User: The target is ribonuclease Z from Gillisia: MKITRKEEFIVLKDNKNNLVDFAERITENYSDYRNDNVIVDLLNYENFDIKDALLFLEISNIHRAEKKSFVIVNSNISIDVIPDELIVVPSLLEAGDIIKMEDLERELGF
The starting design is a 70-residue minibinder: SLYIKALKLPIKKAKFIGERLNLFNPEEYEILGKIEEMIEEGIDVEEAKELRKALFKVFEEKVEEYRKSQ

This is the structural model for those sequences.
């Protein structure tokens, strides 16, 4: 798992091409980034579908309940099939923009 | 279509934040509403990309103005 640290978030990217193991390692290592806004970069997965997205649902809900952002980046999945509690966007730029807005919402007490 | 759908959430958030901070005048809220209508009626990917850039530019300018006034 590759970790890239930015000012407003961290980016987690799989380097072993095993999505189930990647999702499990994110959960296992959660204490390392529980205080960070998280982007999960899945742009390398061309056949990403709803079953794949659902691997992240529980950890996304946990992290967002802790008042942090959790955003999945993939350009190949249909948004119409994704549960509303998951945020999936097609690029890192859009993920960063959502996180900026969510940080502002939290600053304002929303 | 993914880019079009990905535009809905930031518009919703911009309206919500704008209402709480009084960021936009009535004409600007009307423009945001028209953008939402365009998305529901259908726009192409290039239109969506331009609307996204314009939205974030205006929103960031409004937030900066708000912070200076505090």
């Amino acid at each position: 798992m590759k970790i890239t640290r930015k000012e407003e978030f961290i980016v987690l990217k799989d380097n072993k091409n095993n999505l189930v193991d990647f999702a499990e390692r994110i959960t296992e290592n959660y204490s390392d980034y529980r205080n960070d806004n998280v982007i999960v970069d899945l742009l390398n997965y061309e056949n990403f579908d709803i079953k794949d997205a659902l691997l992240f649902l529980e950890i996304s809900n946990i992290h967002r309940a802790e008042k942090k952002s959790f955003v999945i980046v993939n350009s190949n999945i249909s948004i119409d099939v994704i549960p509303d509690e998951l945020i999936v966007v097609p690029s890192l730029l859009e993920a960063g923009d959502i996180i900026k807005m969510e940080d502002l919402e939290r600053e304002l007490g929303f | 279509s993914l880019y079009i759908k990905a535009l809905k959430l930031p518009i919703k958030k911009a309206k919500f934040i704008g209402e709480r901070l009084n960021l936009f005048n009535p004409e600007e809220y009307e423009i945001l509403g028209k953008i939402e209508e365009m998305i529901e009626e259908g726009i192409d990917v290039e239109e969506a990309k331009e609307l996204r850039k314009a939205l974030f530019k205006v929103f960031e300018e409004k937030v900066e103005e708000y912070r200076k006034s505090q």
Where does it sit?

Advisor: Its first and third helices lie against a helical stretch of the target, where hydrophobic I98, M101, L104 and L108 sit among acidic E94, D97, E102, E105 and E107. The binder's N-terminus reaches a patch around target I79 and P90. Here, residues numbered above 70 are the target's, and the rest are the binder's. Every structure and outcome we discuss is computed, not measured.

User: Binder K13 touches M101 and forms salt bridges with E102 and E105, while L21 touches L108 and V63 touches L104. Is K13Y/L21I/V63W predicted to hold the target more tightly?

Advisor: Seemingly not; its predicted grip loosens, and no reliable pose emerges. Losing lysine's charge pairs may contribute, though three swaps share the result. The start remains the working design.

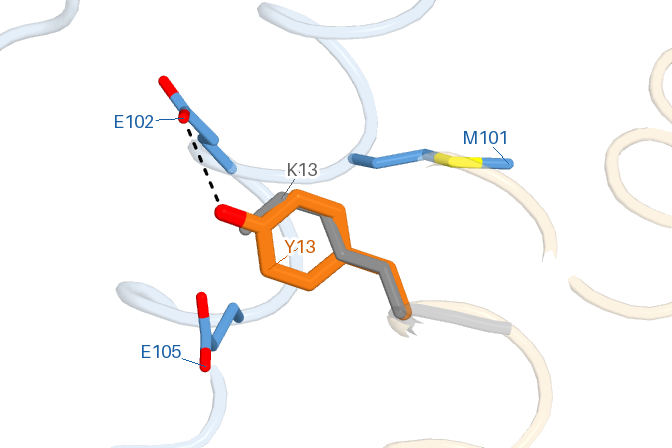
K13Y beside target M101, E102 and E105, with the old side chain gray, the new one orange and target residues blue. The close-ups each come from a single predicted structure, whose polar contacts are dashed; the discussion ignores those that don't recur across predictions.

User: I17 rests against L104, E105 and F110, and V63 against L104. Does I17S/V63Q outperform the working design?

Advisor: It is predicted to underperform badly, with no dependable placement. Both swaps put polar groups where hydrophobic ones cover L104, which probably makes that patch less rewarding to bury.

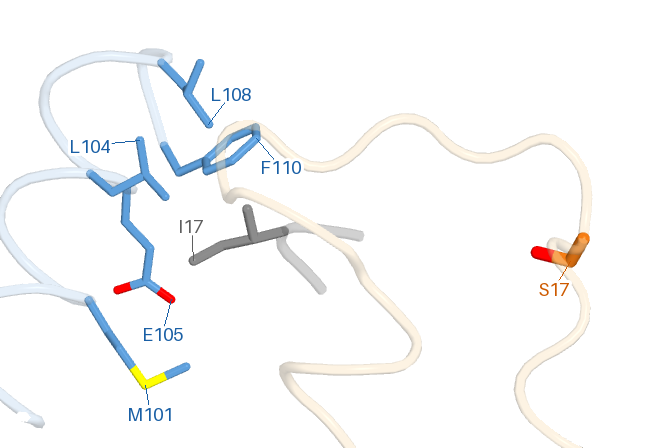
I17S laid onto the earlier pose, near target L104, E105 and F110.

User: A6 only grazes I79, P90 and E94, and V63 meets L104. Up, down or flat: predicted binding after A6Y/V63Y?

Advisor: Down. The pose becomes uncertain. Tyrosine may be too bulky for one or both of these small residues' places.

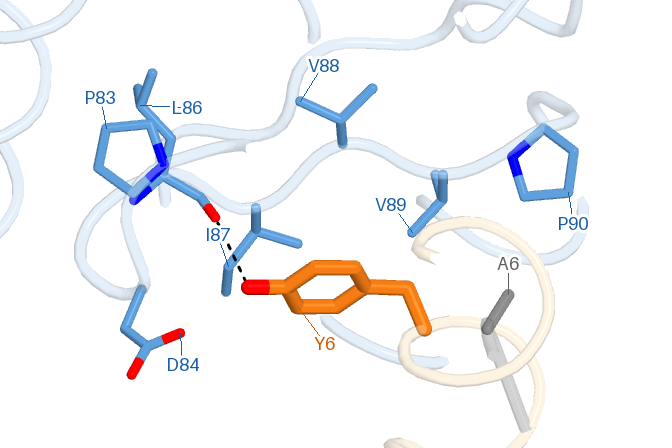
A6Y near target I87, V88, V89 and P90.

User: How would you describe the impact of K13Y alone, replacing the lysine that lies on M101 and pairs with E102 and E105?

Advisor: Negative, most likely, and the prediction settles on no clear pose. This isolates position 13: tyrosine offers packing surface, but presumably cannot replace a positive charge between two glutamates.

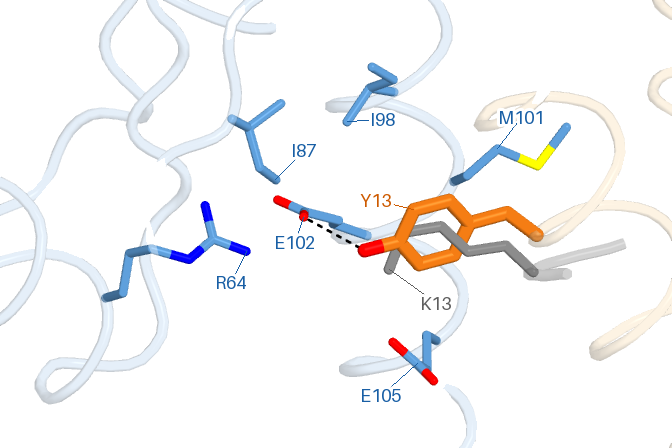
K13Y among target I98, M101, E102 and E105.

User: L2 contacts S75, I79 and P90, while A14 scarcely reaches M101. Is L2N/A14M favourable or unfavourable?

Advisor: Strongly favourable in the prediction, so it becomes the working design. N2 hydrogen-bonds to the backbone of I77 and I79, M14 packs against M101, and binder K5 moves from I79 to D80. Methionine plausibly fills space that alanine leaves empty, but neither swap can take the credit alone.

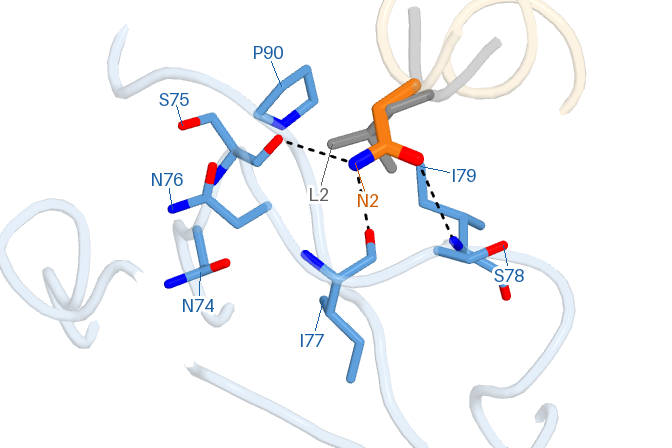
L2N beside target S75, I77, I79 and P90.

User: K5 now forms a salt bridge with D80, as R67 does with E107. Would K5N/R67D hurt how this binder sticks?

Advisor: Yes, it's predicted to hurt greatly, leaving no trustworthy pose. Both positive charges disappear, and aspartate at 67 may repel E107.

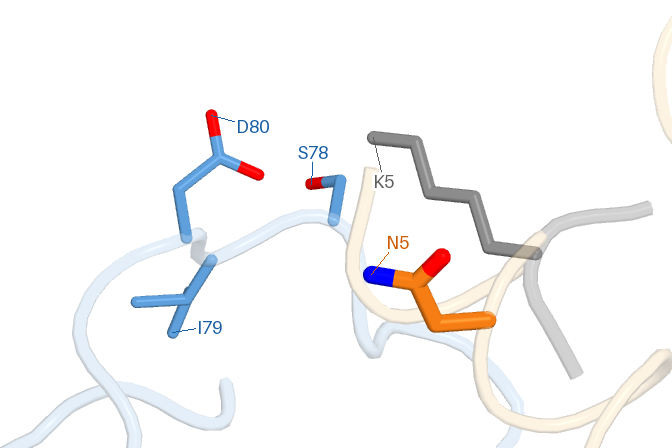
K5N near target S78, I79 and D80.

User: R20 touches F110, L21 touches L108, and R52 pairs with E94 and D97. Does R20K/L21E/R52F hold on more tightly in the model?

Advisor: Seemingly not; its predicted grip stays similar, and the swaps are not kept. K20 and E21 both meet F110, and F52 lies against D97. Binder V63 and Y66 gain contact with L108, and F56 with K100, while I17 leaves L104. The added packing may offset the lost salt bridges.

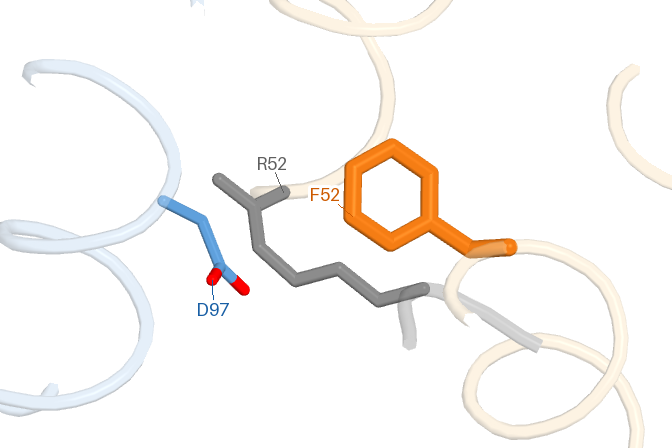
R52F beside target D97, with the old binder laid onto the new pose.

User: L21 covers L108, F59 covers M101 and L104, and R67 pairs with E107. Is it fair to say L21W/F59M/R67K outperforms the working design?

Advisor: No, it is predicted to fall far short, and its placement is unresolved. Tryptophan may crowd L108, or methionine may cover the hydrophobic patch less well than a ring does.

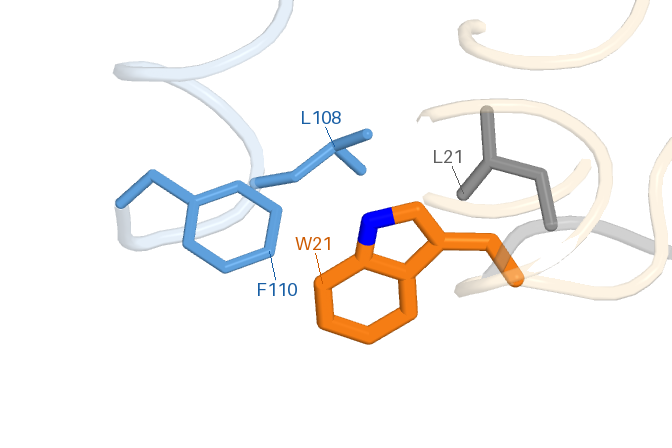
L21W near target L108 and F110.

User: N2 bonds to the backbone of I77 and I79, K5 pairs with D80, and R20 touches F110. Up, down or flat after N2S/K5Y/R20K?

Advisor: Predicted binding goes sharply down. S2 keeps the I77 bond and touches S78 but loses I79, Y5 finds no steady partner, and K20 still meets F110. The losses near the N-terminus seem the likelier cause.

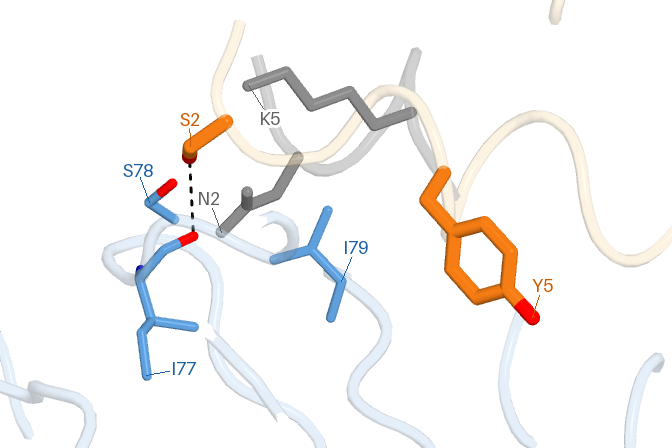
N2S and K5Y near target I77, S78 and I79, with the old binder laid onto the new pose.

User: K13 bridges E102 and E105, and F16 leans on F110. What is the impact of K13V/F16W?

Advisor: Very negative, most likely, with no convincing predicted pose. Valine, like tyrosine, removes the charge at 13, and it also suits helices less well than lysine. The larger ring at 16 could add to the damage.

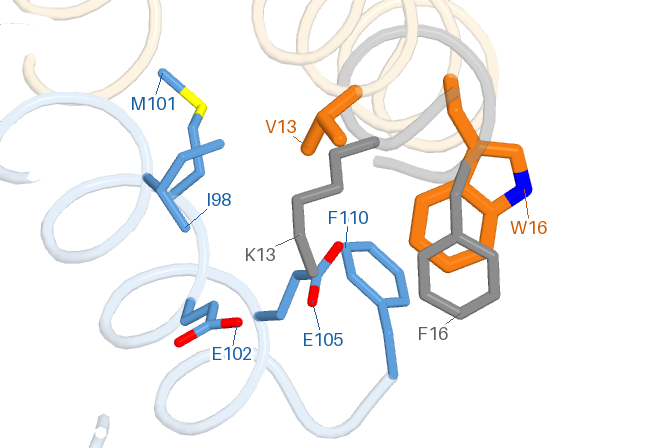
K13V and F16W near target M101, E102, E105 and F110.

User: Y3 touches P90 and E94, L9 touches I87 and I98, and L21 touches L108. State whether Y3W/L9F/L21I is favourable or unfavourable.

Advisor: Highly unfavourable, by prediction. F9 and I21 keep the same partners, and W3 spreads over N74, S75, I77, I79, V89 and P90. However, N2 loses its hold on I79, and K5 shifts from D80 to I79. Tryptophan may gain its contacts by displacing its neighbours.

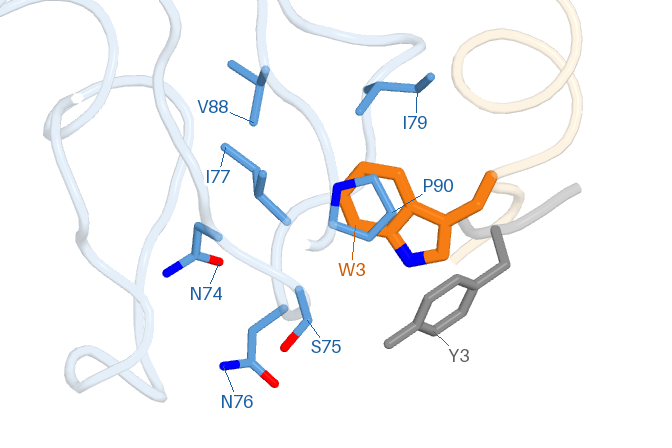
Y3W among target N74, S75, I77, I79 and P90.

User: K5 pairs with D80, I17 meets L104 and E105, and F56 lies on D97 and M101. Would K5E/I17Y/F56E hurt?

Advisor: Yes, it's predicted to hurt severely, and the pose shifts. E5 has no stable contact, Y17 touches E105 and F110 but not L104, and E56 sits close to the like-charged D97. Adding acids opposite an acidic surface is probably part of the cost.

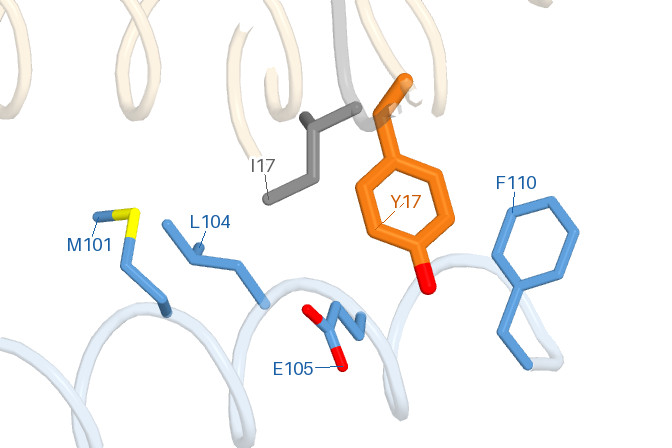
I17Y beside target M101, L104, E105 and F110.

User: P10 rests on I98, R20 on F110, and R52 pairs with E94 and D97. Is P10A/R20D/R52K expected to hold more tightly?

Advisor: Seemingly not; its modelled grip loosens greatly. A10 just brushes I98 and M101, D20 still meets F110, and K52 keeps both salt bridges, though binder F59 loses M101 and A6 loses P90. These contacts don't readily explain so large a drop.

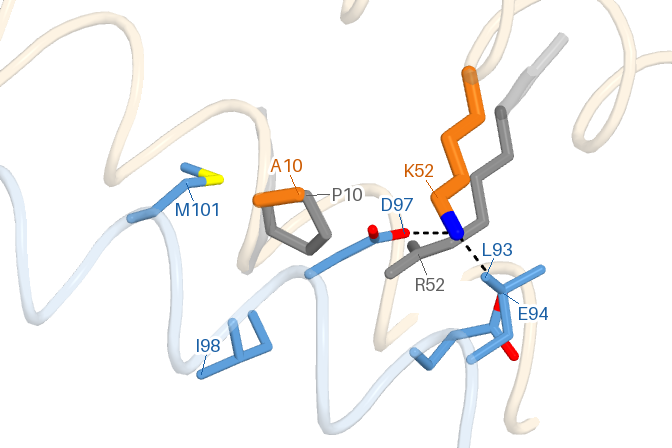
R52K and P10A near target E94, D97, I98 and M101.

User: N2 bonds to the I77 and I79 backbone, Y3 touches P90 and E94, and R67 pairs with E107. Does N2D/Y3I/R67K outperform the working design?

Advisor: It underperforms in the prediction. I3 and K67 retain their partners, but D2 only skims I77, S78 and P90. Aspartate lacks asparagine's hydrogen-donating amide, which may explain the missing backbone bonds.

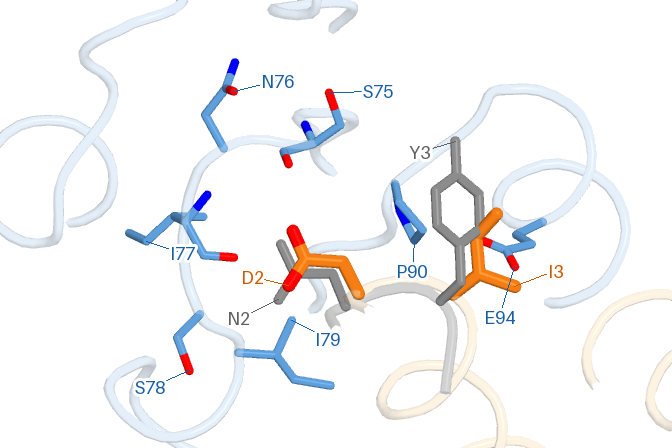
N2D and Y3I near target I77, S78, I79, P90 and E94.

User: P10 sits against I98. Up, down or flat: predicted binding after P10A alone?

Advisor: Up, by a lot, and this becomes the working design. A10 makes only glancing contact with I98 and M101. Elsewhere, F16 gains E105, F56 gains K100, and K5 trades D80 for I79. Proline lacks the backbone NH that a helix uses for hydrogen bonding, so alanine probably lets the first helix form and seat better. This also points to R20D, R52K or their combination with it as the trouble in P10A/R20D/R52K.

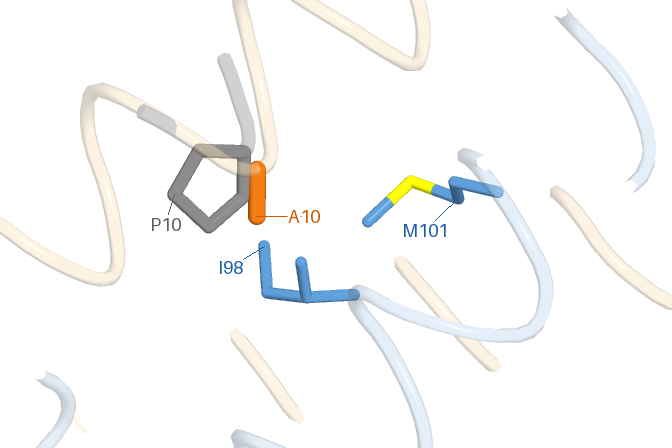
P10A beside target I98 and M101.

User: A6 lightly touches V89, P90 and E94, M14 lies on M101, and R52 touches L93 and pairs with E94 and D97. How would you describe the impact of A6R/M14F/R52D?

Advisor: Heavily negative, most likely; the prediction cannot place the binder securely. D52 would face two acids, while R6 and F14 may be too bulky for their sites.

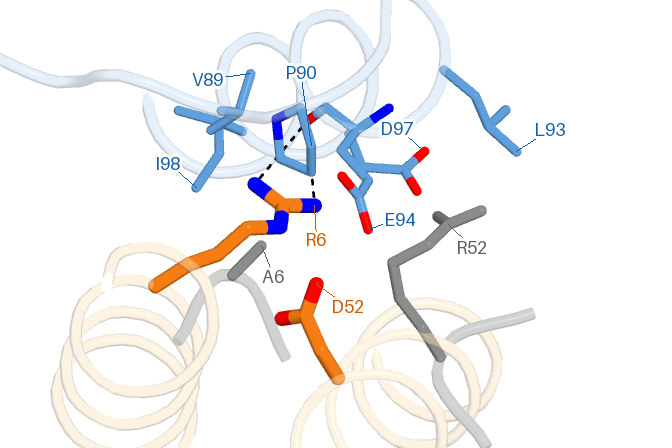
A6R and R52D near target V89, P90, L93, E94 and D97.

User: N2 now bonds to the I77 backbone and touches P90, while binder Y29 and K53 have no steady target contact. Is N2L/Y29W/K53E favourable or unfavourable?

Advisor: Favourable in the prediction, and the swaps are kept. L2 nestles against S75, I79, V88 and P90, while W29 and E53 still lack steady partners. Leucine's packing may outweigh the lost hydrogen bond, though indirect effects of the other swaps remain possible. Its return also hints that A14M drives the earlier L2N/A14M gain.

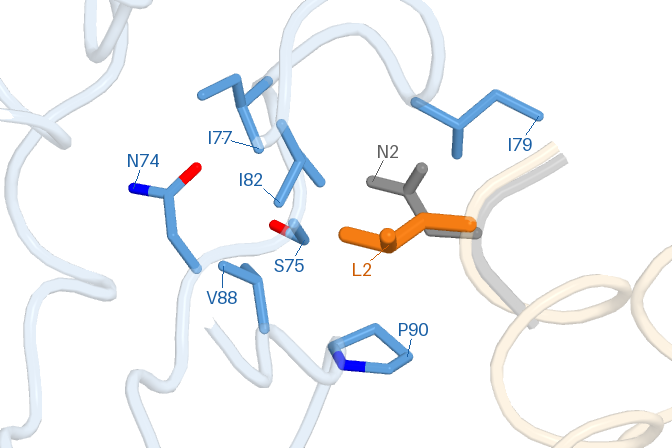
N2L among target S75, I77, I79, V88 and P90.

User: Which design comes out best overall?

Advisor: The one carrying P10A/A14M/Y29W/K53E relative to the start: SLYIKALKLAIKKMKFIGERLNLFNPEEWEILGKIEEMIEEGIDVEEAKELREALFKVFEEKVEEYRKSQ
It is predicted to bind far better than the starting design, with a confidently modelled interface.

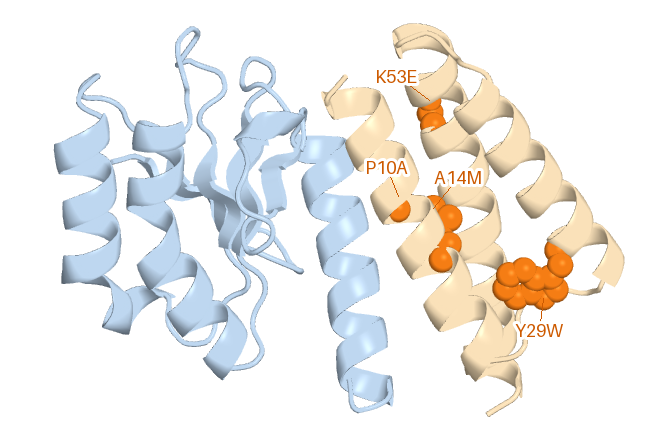
The whole final complex, with the target pale blue, the binder pale orange and side chains that differ from the start as orange spheres.

User: What does this target want from a binder?

Advisor: The predictions favour a hydrophobic centre edged with charge pairs. Binder M14, I17, F56, F59 and V63 cover target M101 and L104, with L9 on I98, L21 on L108, and F16 and R20 on F110. Positive K13 between E102 and E105 has the clearest support among the charges. R52 pairs with E94 and D97, R67 with E107, and E60 with K100, although one design tolerates phenylalanine at 52.

They also favour helix-friendly alanine over proline at 10, and either leucine for packing or asparagine for backbone bonds at 2. They disfavour removing the charge at 13 and, on the less certain evidence of combined swaps, polar residues over L104, bulkier side chains at 3, 6 or 63, and acids at 5, 52, 56 or 67, near the target's own.